Editing a minibinder against a PAS domain-containing protein from Dongia

The target is a PAS domain-containing protein from Dongia: MDDLDEHTSITVPTNGNMAGLGDLSALLSMWQERCDADRLPARASFDPLDMRTFLGRIVMFDVLTDPLRFRFRLVGTDWVKQFGFDPTNTFVEDFPRVQSRSFIQKILTRSVTERVPLMVRRSVIINSEYFRYGMLLLPLASDGQKVDVILIGFDFSNS

The starting minibinder is: MSIVDFFKGKRIEYPPDLSDEELIEVLKVQVRWFADDPSLGKVEVRKEGDRLIVTFKEAPDLELRFRIVRSEDELYLELEEQ

None of these binders has been made or tested; every structure and binding effect is a prediction.

1. Glu13Phe/Pro15Asp sharply reduces predicted binding compared with the starting design, our first template. Pro15, in a binder loop, rests against the target's Leu49. Asp15 trades that nonpolar contact for a salt bridge to target Arg52, while Phe13, on the first strand, only grazes Leu49, as the glutamate did. The binder's Gln30 also loses its hydrogen bond to target Asp47. The new charge pair apparently cannot cover these losses.

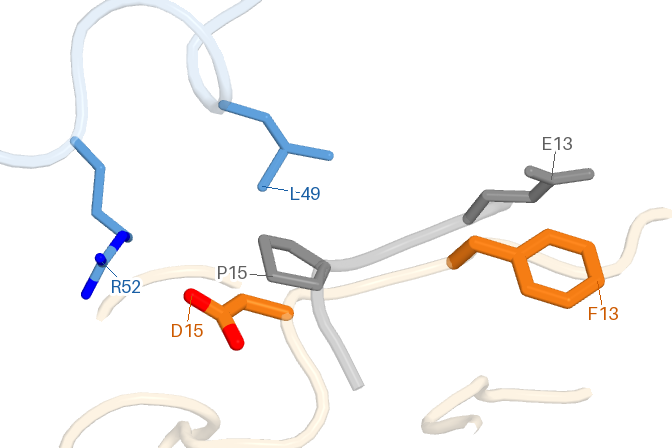
Pro15Asp and Glu13Phe beside target Leu49 and Arg52, with old side chains in gray, new ones in orange and target residues in blue. Dashes in these pictures mark polar contacts in a single prediction; the text counts only contacts that most of the models share.

2. With Leu18Asp/Ala35Ser, two loop edits, predicted binding is essentially unchanged. Leu18 hardly reaches the target's Arg52, whereas Asp18 forms a salt bridge with it. Ser35 keeps alanine's hydrogen bond to target Arg73, which runs through the binder's backbone and needs no particular side chain. Exposed salt bridges often add little because water competes for both charges. The template stays.

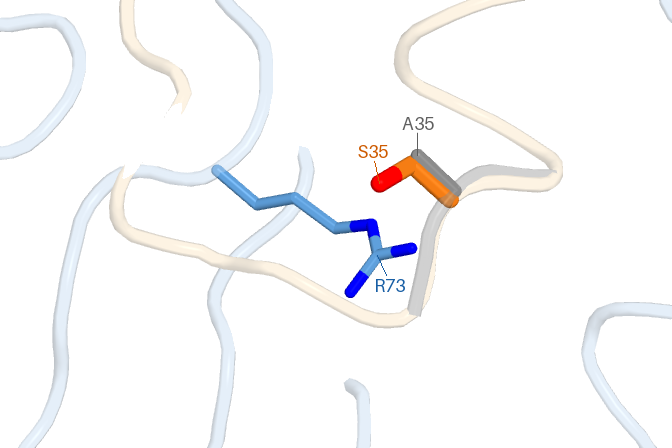
Ala35Ser next to target Arg73.

3. Glu25Arg/Arg32His, both in the binder's second helix, is predicted to be harmful. Arg32 lies against the target's Arg73 and Leu74 and hydrogen-bonds to Arg73, despite their like charges. His32 keeps only the Leu74 contact, and the binder's Ala35 loses its bond to Arg73 too. Position 25 remains marginal, so the lost hydrogen bonds are the likelier cause.

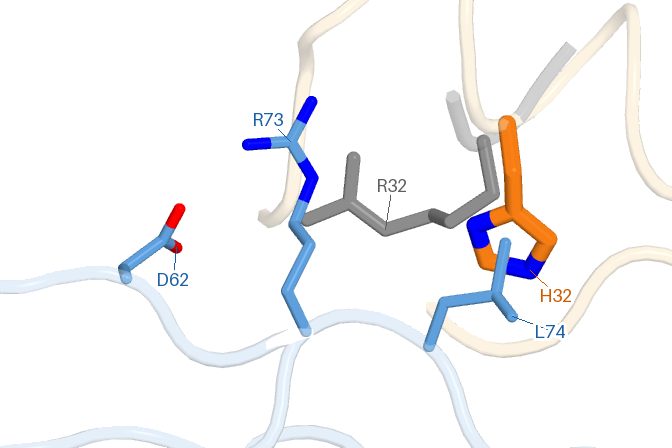
Arg32His with target Asp62, Arg73 and Leu74.

4. Predicted binding is greatly reduced by Val29Ala/Trp33Tyr. From the second helix, Trp33 nestles among the target's Arg43, Phe46, Pro48, Met51, Met60 and Leu151, and donates a hydrogen bond to the Arg43 backbone. Tyr33 loses that bond and no longer reaches Met51 or Leu151. Ala29 still meets target Pro48 and Leu55, with less bulk than valine. Both edits probably leave this greasy pocket and its rim underfilled.

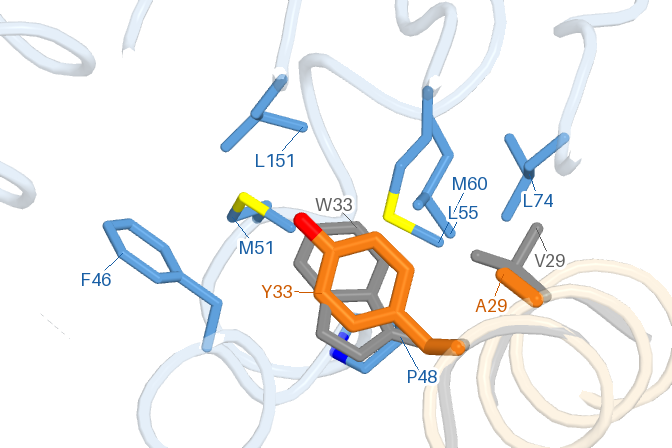
Trp33Tyr and Val29Ala among target Phe46, Pro48, Met51, Leu55, Met60 and Leu151.

5. For Gln30Arg/Lys42Thr, predicted binding is reduced. On the second helix, Arg30 turns glutamine's hydrogen bond with target Asp47 into a salt bridge and adds contact with Leu49. In the following loop, though, Thr42 gives up lysine's salt bridge to target Asp86 and only brushes Thr88. The loss at 42 may outweigh any gain at 30, but this pair cannot separate them.

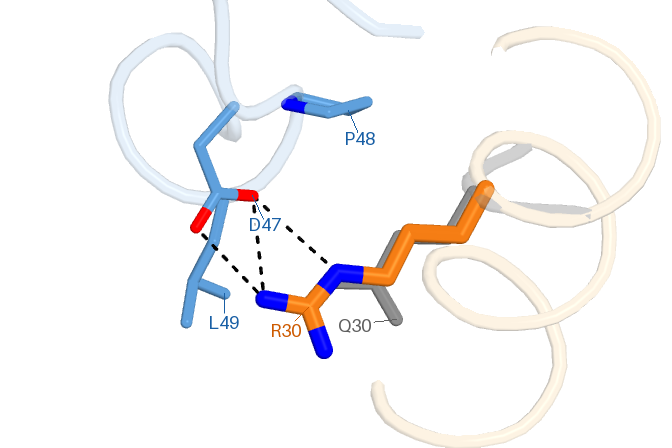
Gln30Arg beside target Asp47, Pro48 and Leu49.

6. Lys8Arg/Gly41Leu improves predicted binding and becomes the template. Position 8 has no lasting contact with the target before or after. In the loop, Gly41 has no side chain to offer, while Leu41 settles against the target's Arg73 and Asn89, and its neighbor Lys42 now leans on target Thr88. This added packing plausibly explains the gain, even though the binder's Pro15, Gln30 and Arg32 each give up an interaction.

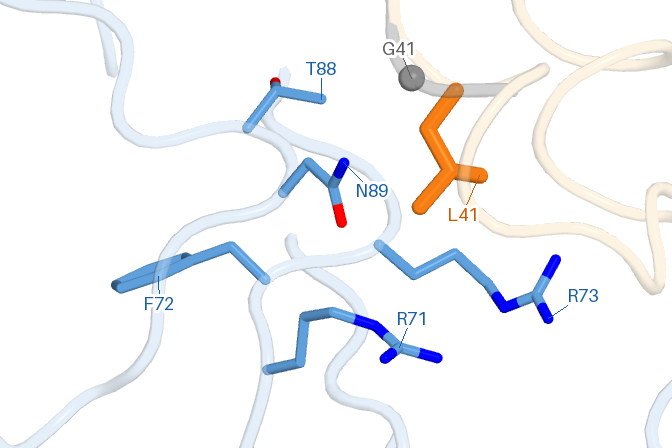
Gly41Leu near target Arg71, Arg73, Thr88 and Asn89.

7. Val29Trp/Trp33Asp, which moves the tryptophan one turn along the helix, reduces predicted binding. Asp33 forms a salt bridge with target Arg43 but abandons the hydrophobic pocket, and the binder's Asp36 loses its own bridge to that arginine. Trp29 keeps valine's contacts and extends to target Met51, Ile58 and Met60. It seems to replace only part of what Trp33 provided.

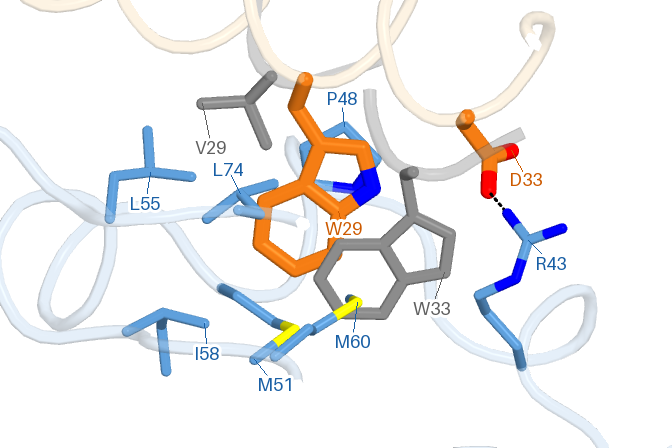
Trp33Asp and Val29Trp with target Arg43, Pro48, Met51, Leu55, Ile58 and Met60.

8. Asp17Glu/Gln30Lys is predicted to be helpful, and both edits join the template. Loop position 17 makes no steady contact either way. Gln30, by now only resting on target Pro48, gives way to a lysine that pairs with target Asp47, and the binder's Pro15 returns to Leu49. The salt bridge is the likely benefit. Arginine made the same bridge in variant 5, which casts further suspicion on Lys42Thr there.

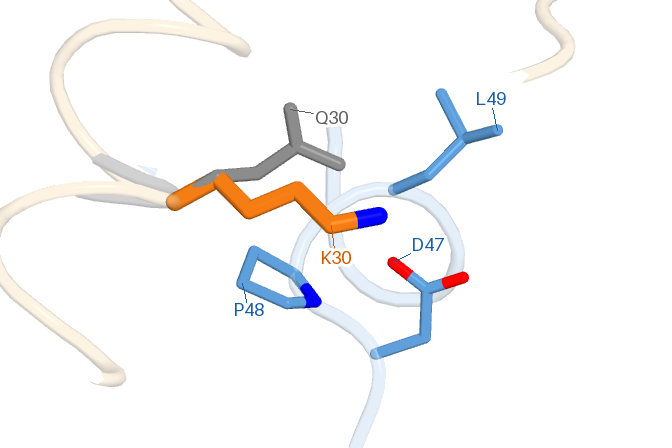
Gln30Lys beside target Asp47, Pro48 and Leu49.

9. Phe34Arg/Lys42Glu leaves predicted binding reduced. Phe34, at the end of the second helix, lies against the target's Pro48, a favorable meeting of two rings. Arg34 merely skims target Arg43, Ala44 and Phe46, and Glu42 touches Asn89 in place of Thr88. Other binder residues lose their hold as well: Val26 on Leu49, Trp33 on Leu151 and Pro38 on Asn89. The interface appears to loosen broadly.

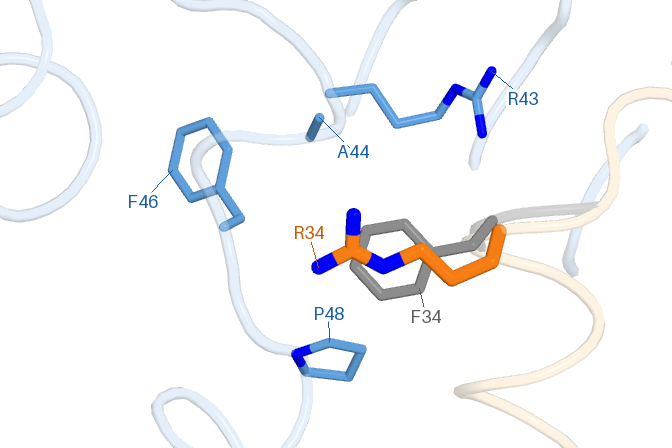
Phe34Arg near target Arg43, Ala44, Phe46 and Pro48.

10. Phe34Trp/Ala35Asp is predicted to be very harmful. The larger ring at 34 sits on target Ala44 instead of Pro48, while Asp35 retains the backbone bond to Arg73. The binder's Asp36 gains a salt bridge to Arg73, but Trp33 slips off target Leu151 and Pro38 off Arg71. An acid near the target's arginines looks attractive, yet disturbed packing seems to matter more.

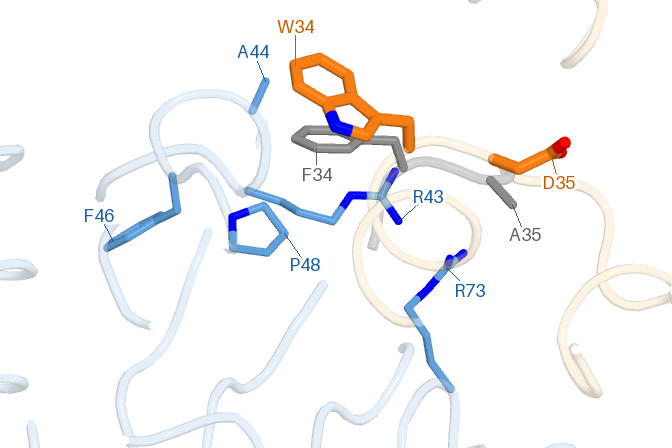
Phe34Trp and Ala35Asp with target Arg43, Ala44, Pro48 and Arg73.

11. Predicted binding is steeply reduced with the loop edits Asp36Asn/Lys42Tyr. Asn36 can only hydrogen-bond to the target's Arg43, where aspartate made a salt bridge. Tyr42 adds a bond to the backbone of target Thr88 and touches Asn89, but the binder's Pro38 and Glu58 both lose their bonds to Asn89. Either the missing charge or the rearrangement around the tyrosine could be responsible.

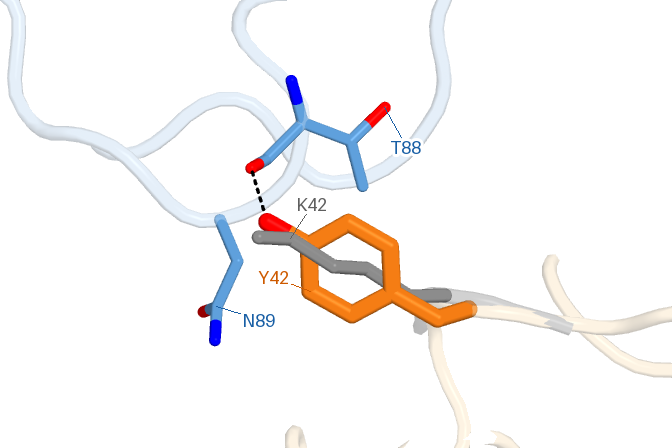
Lys42Tyr beside target Thr88 and Asn89.

12. Val26Ala/Arg32Asp, both on the second helix, strongly reduces predicted binding. Ala26 loses valine's nonpolar contact with the target's Leu49. Asp32 keeps the backbone bond to target Arg73 and the contact with Leu74, but forms no salt bridge despite the reversed charge. Uncovering Leu49 may be costly, and aspartate is a poor helix former, though the contacts alone hardly explain so large a drop.

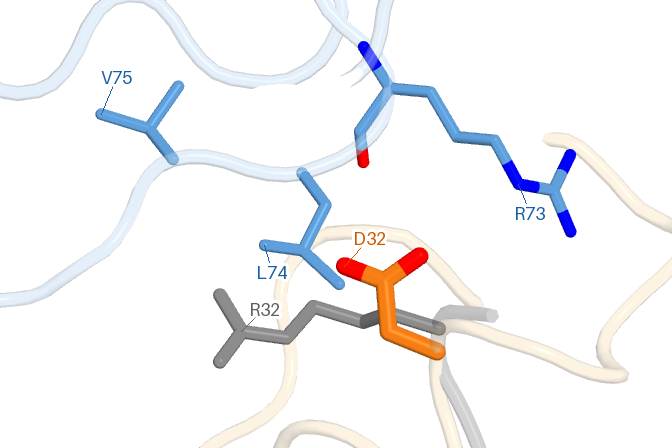
Arg32Asp with target Arg73, Leu74 and Val75.

13. The next variant, Arg32Leu/Phe34Trp, is predicted to be harmful. Leu32 makes the same contacts as arginine with target Arg73 and Leu74. Trp34 again leaves Pro48 for Ala44, while the binder's Asp36 loses target Arg43 and Lys42 loses Thr88. Since both variants containing Trp34 show this shift and fare worse, the oversized ring is the main suspect.

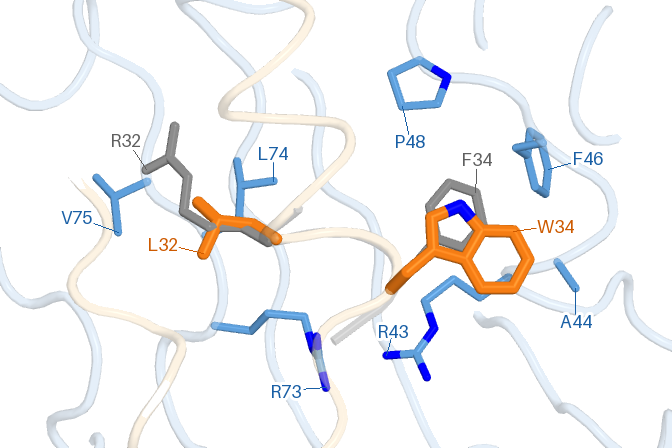
Arg32Leu and Phe34Trp near target Ala44, Pro48, Arg73 and Leu74.

14. With Arg32Gln/Ala35Thr, predicted binding is improved, and the pair is carried into the template. Both positions keep their backbone bonds to target Arg73, and Gln32 still touches Leu74. The binder's Trp33 adds its own backbone bond to Arg73, and Glu25 comes to rest on target Leu55. Glutamine may help by removing a positive charge near Arg73 while preserving the backbone's fit. Removing that charge did not rescue variants 3, 12 or 13, however, and Thr35 may share the credit.

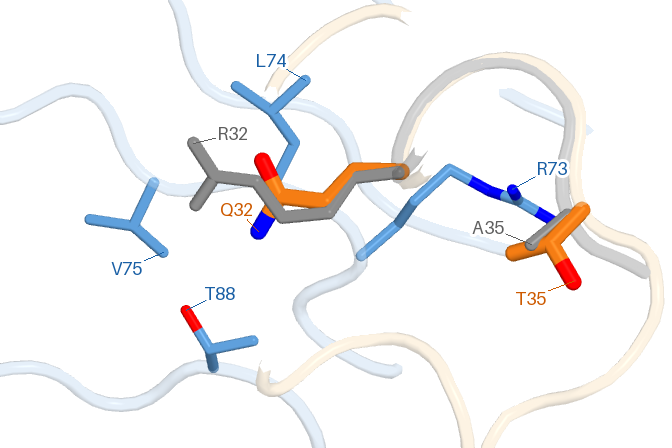
Arg32Gln and Ala35Thr with target Arg73, Leu74, Val75 and Thr88.

15. Trp33Phe/Leu41Glu greatly reduces predicted binding. Phe33 still occupies much of the pocket, but it lacks the indole NH that bonds to the target's Arg43 backbone, and it misses Leu151. Glu41 exchanges leucine's packing on target Arg73 and Asn89 for a salt bridge to Arg71, which also brings it near the like-charged Asp62. The binder's Val29, Phe34 and Pro38 each lose a contact too. Once more, new charge pairing seems a poor substitute for a close fit.

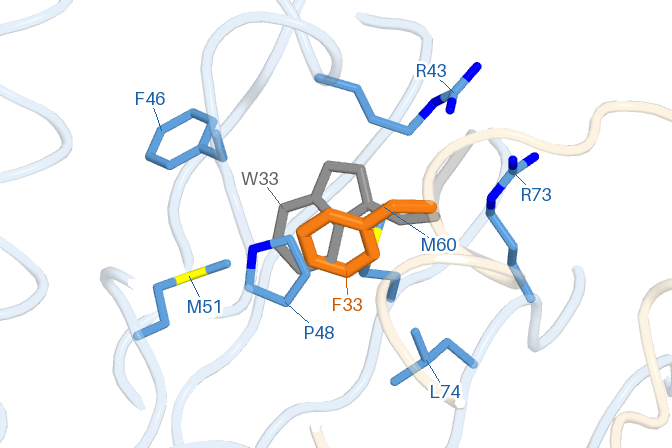
Trp33Phe among target Arg43, Phe46, Pro48, Met51, Met60 and Leu74.

The best design is variant 14, which carries Lys8Arg/Asp17Glu/Gln30Lys/Arg32Gln/Ala35Thr/Gly41Leu. Its predicted binding is greatly improved over the start, and its interface is modelled with confidence.

Its sequence is: MSIVDFFRGKRIEYPPELSDEELIEVLKVKVQWFTDDPSLLKVEVRKEGDRLIVTFKEAPDLELRFRIVRSEDELYLELEEQ

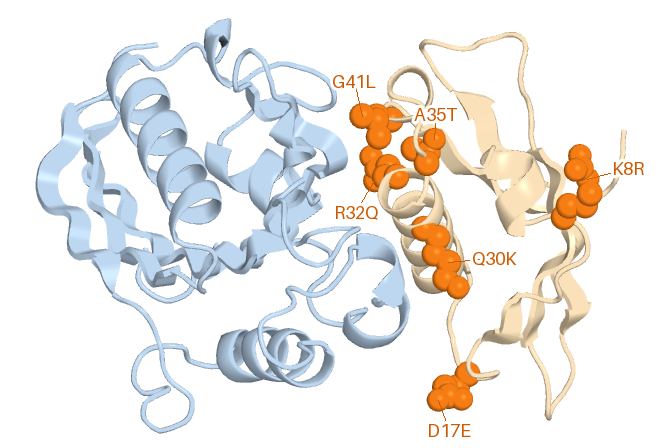
The final complex, with the target in pale blue, the binder in pale orange and side chains that differ from the start as orange spheres.

Because every variant pairs two edits, preferences at single positions are inferences. The predictions favor a binder anchored by Trp33, which both fills the target's hydrophobic pocket and bonds to the Arg43 backbone. Around it, they favor nonpolar Pro15 and Val26 on target Leu49, Val29 on Pro48, Leu55 and Leu74, and Phe34 on Pro48.

Toward the target's Arg73, the favored binder offers backbone hydrogen bonds from positions 32, 33 and 35, with neutral Gln32 and Thr35, and packs Leu41 against Arg73 and Asn89. The favored salt bridges join binder Lys30 to target Asp47 and binder Asp36 to target Arg43. Lys42 is worth keeping beside target Thr88, since every variant replacing it is predicted to bind less well.

The predictions argue against replacing Trp33, shrinking the valines at 26 and 29, putting tryptophan or arginine at 34, or giving up nonpolar packing to gain a salt bridge.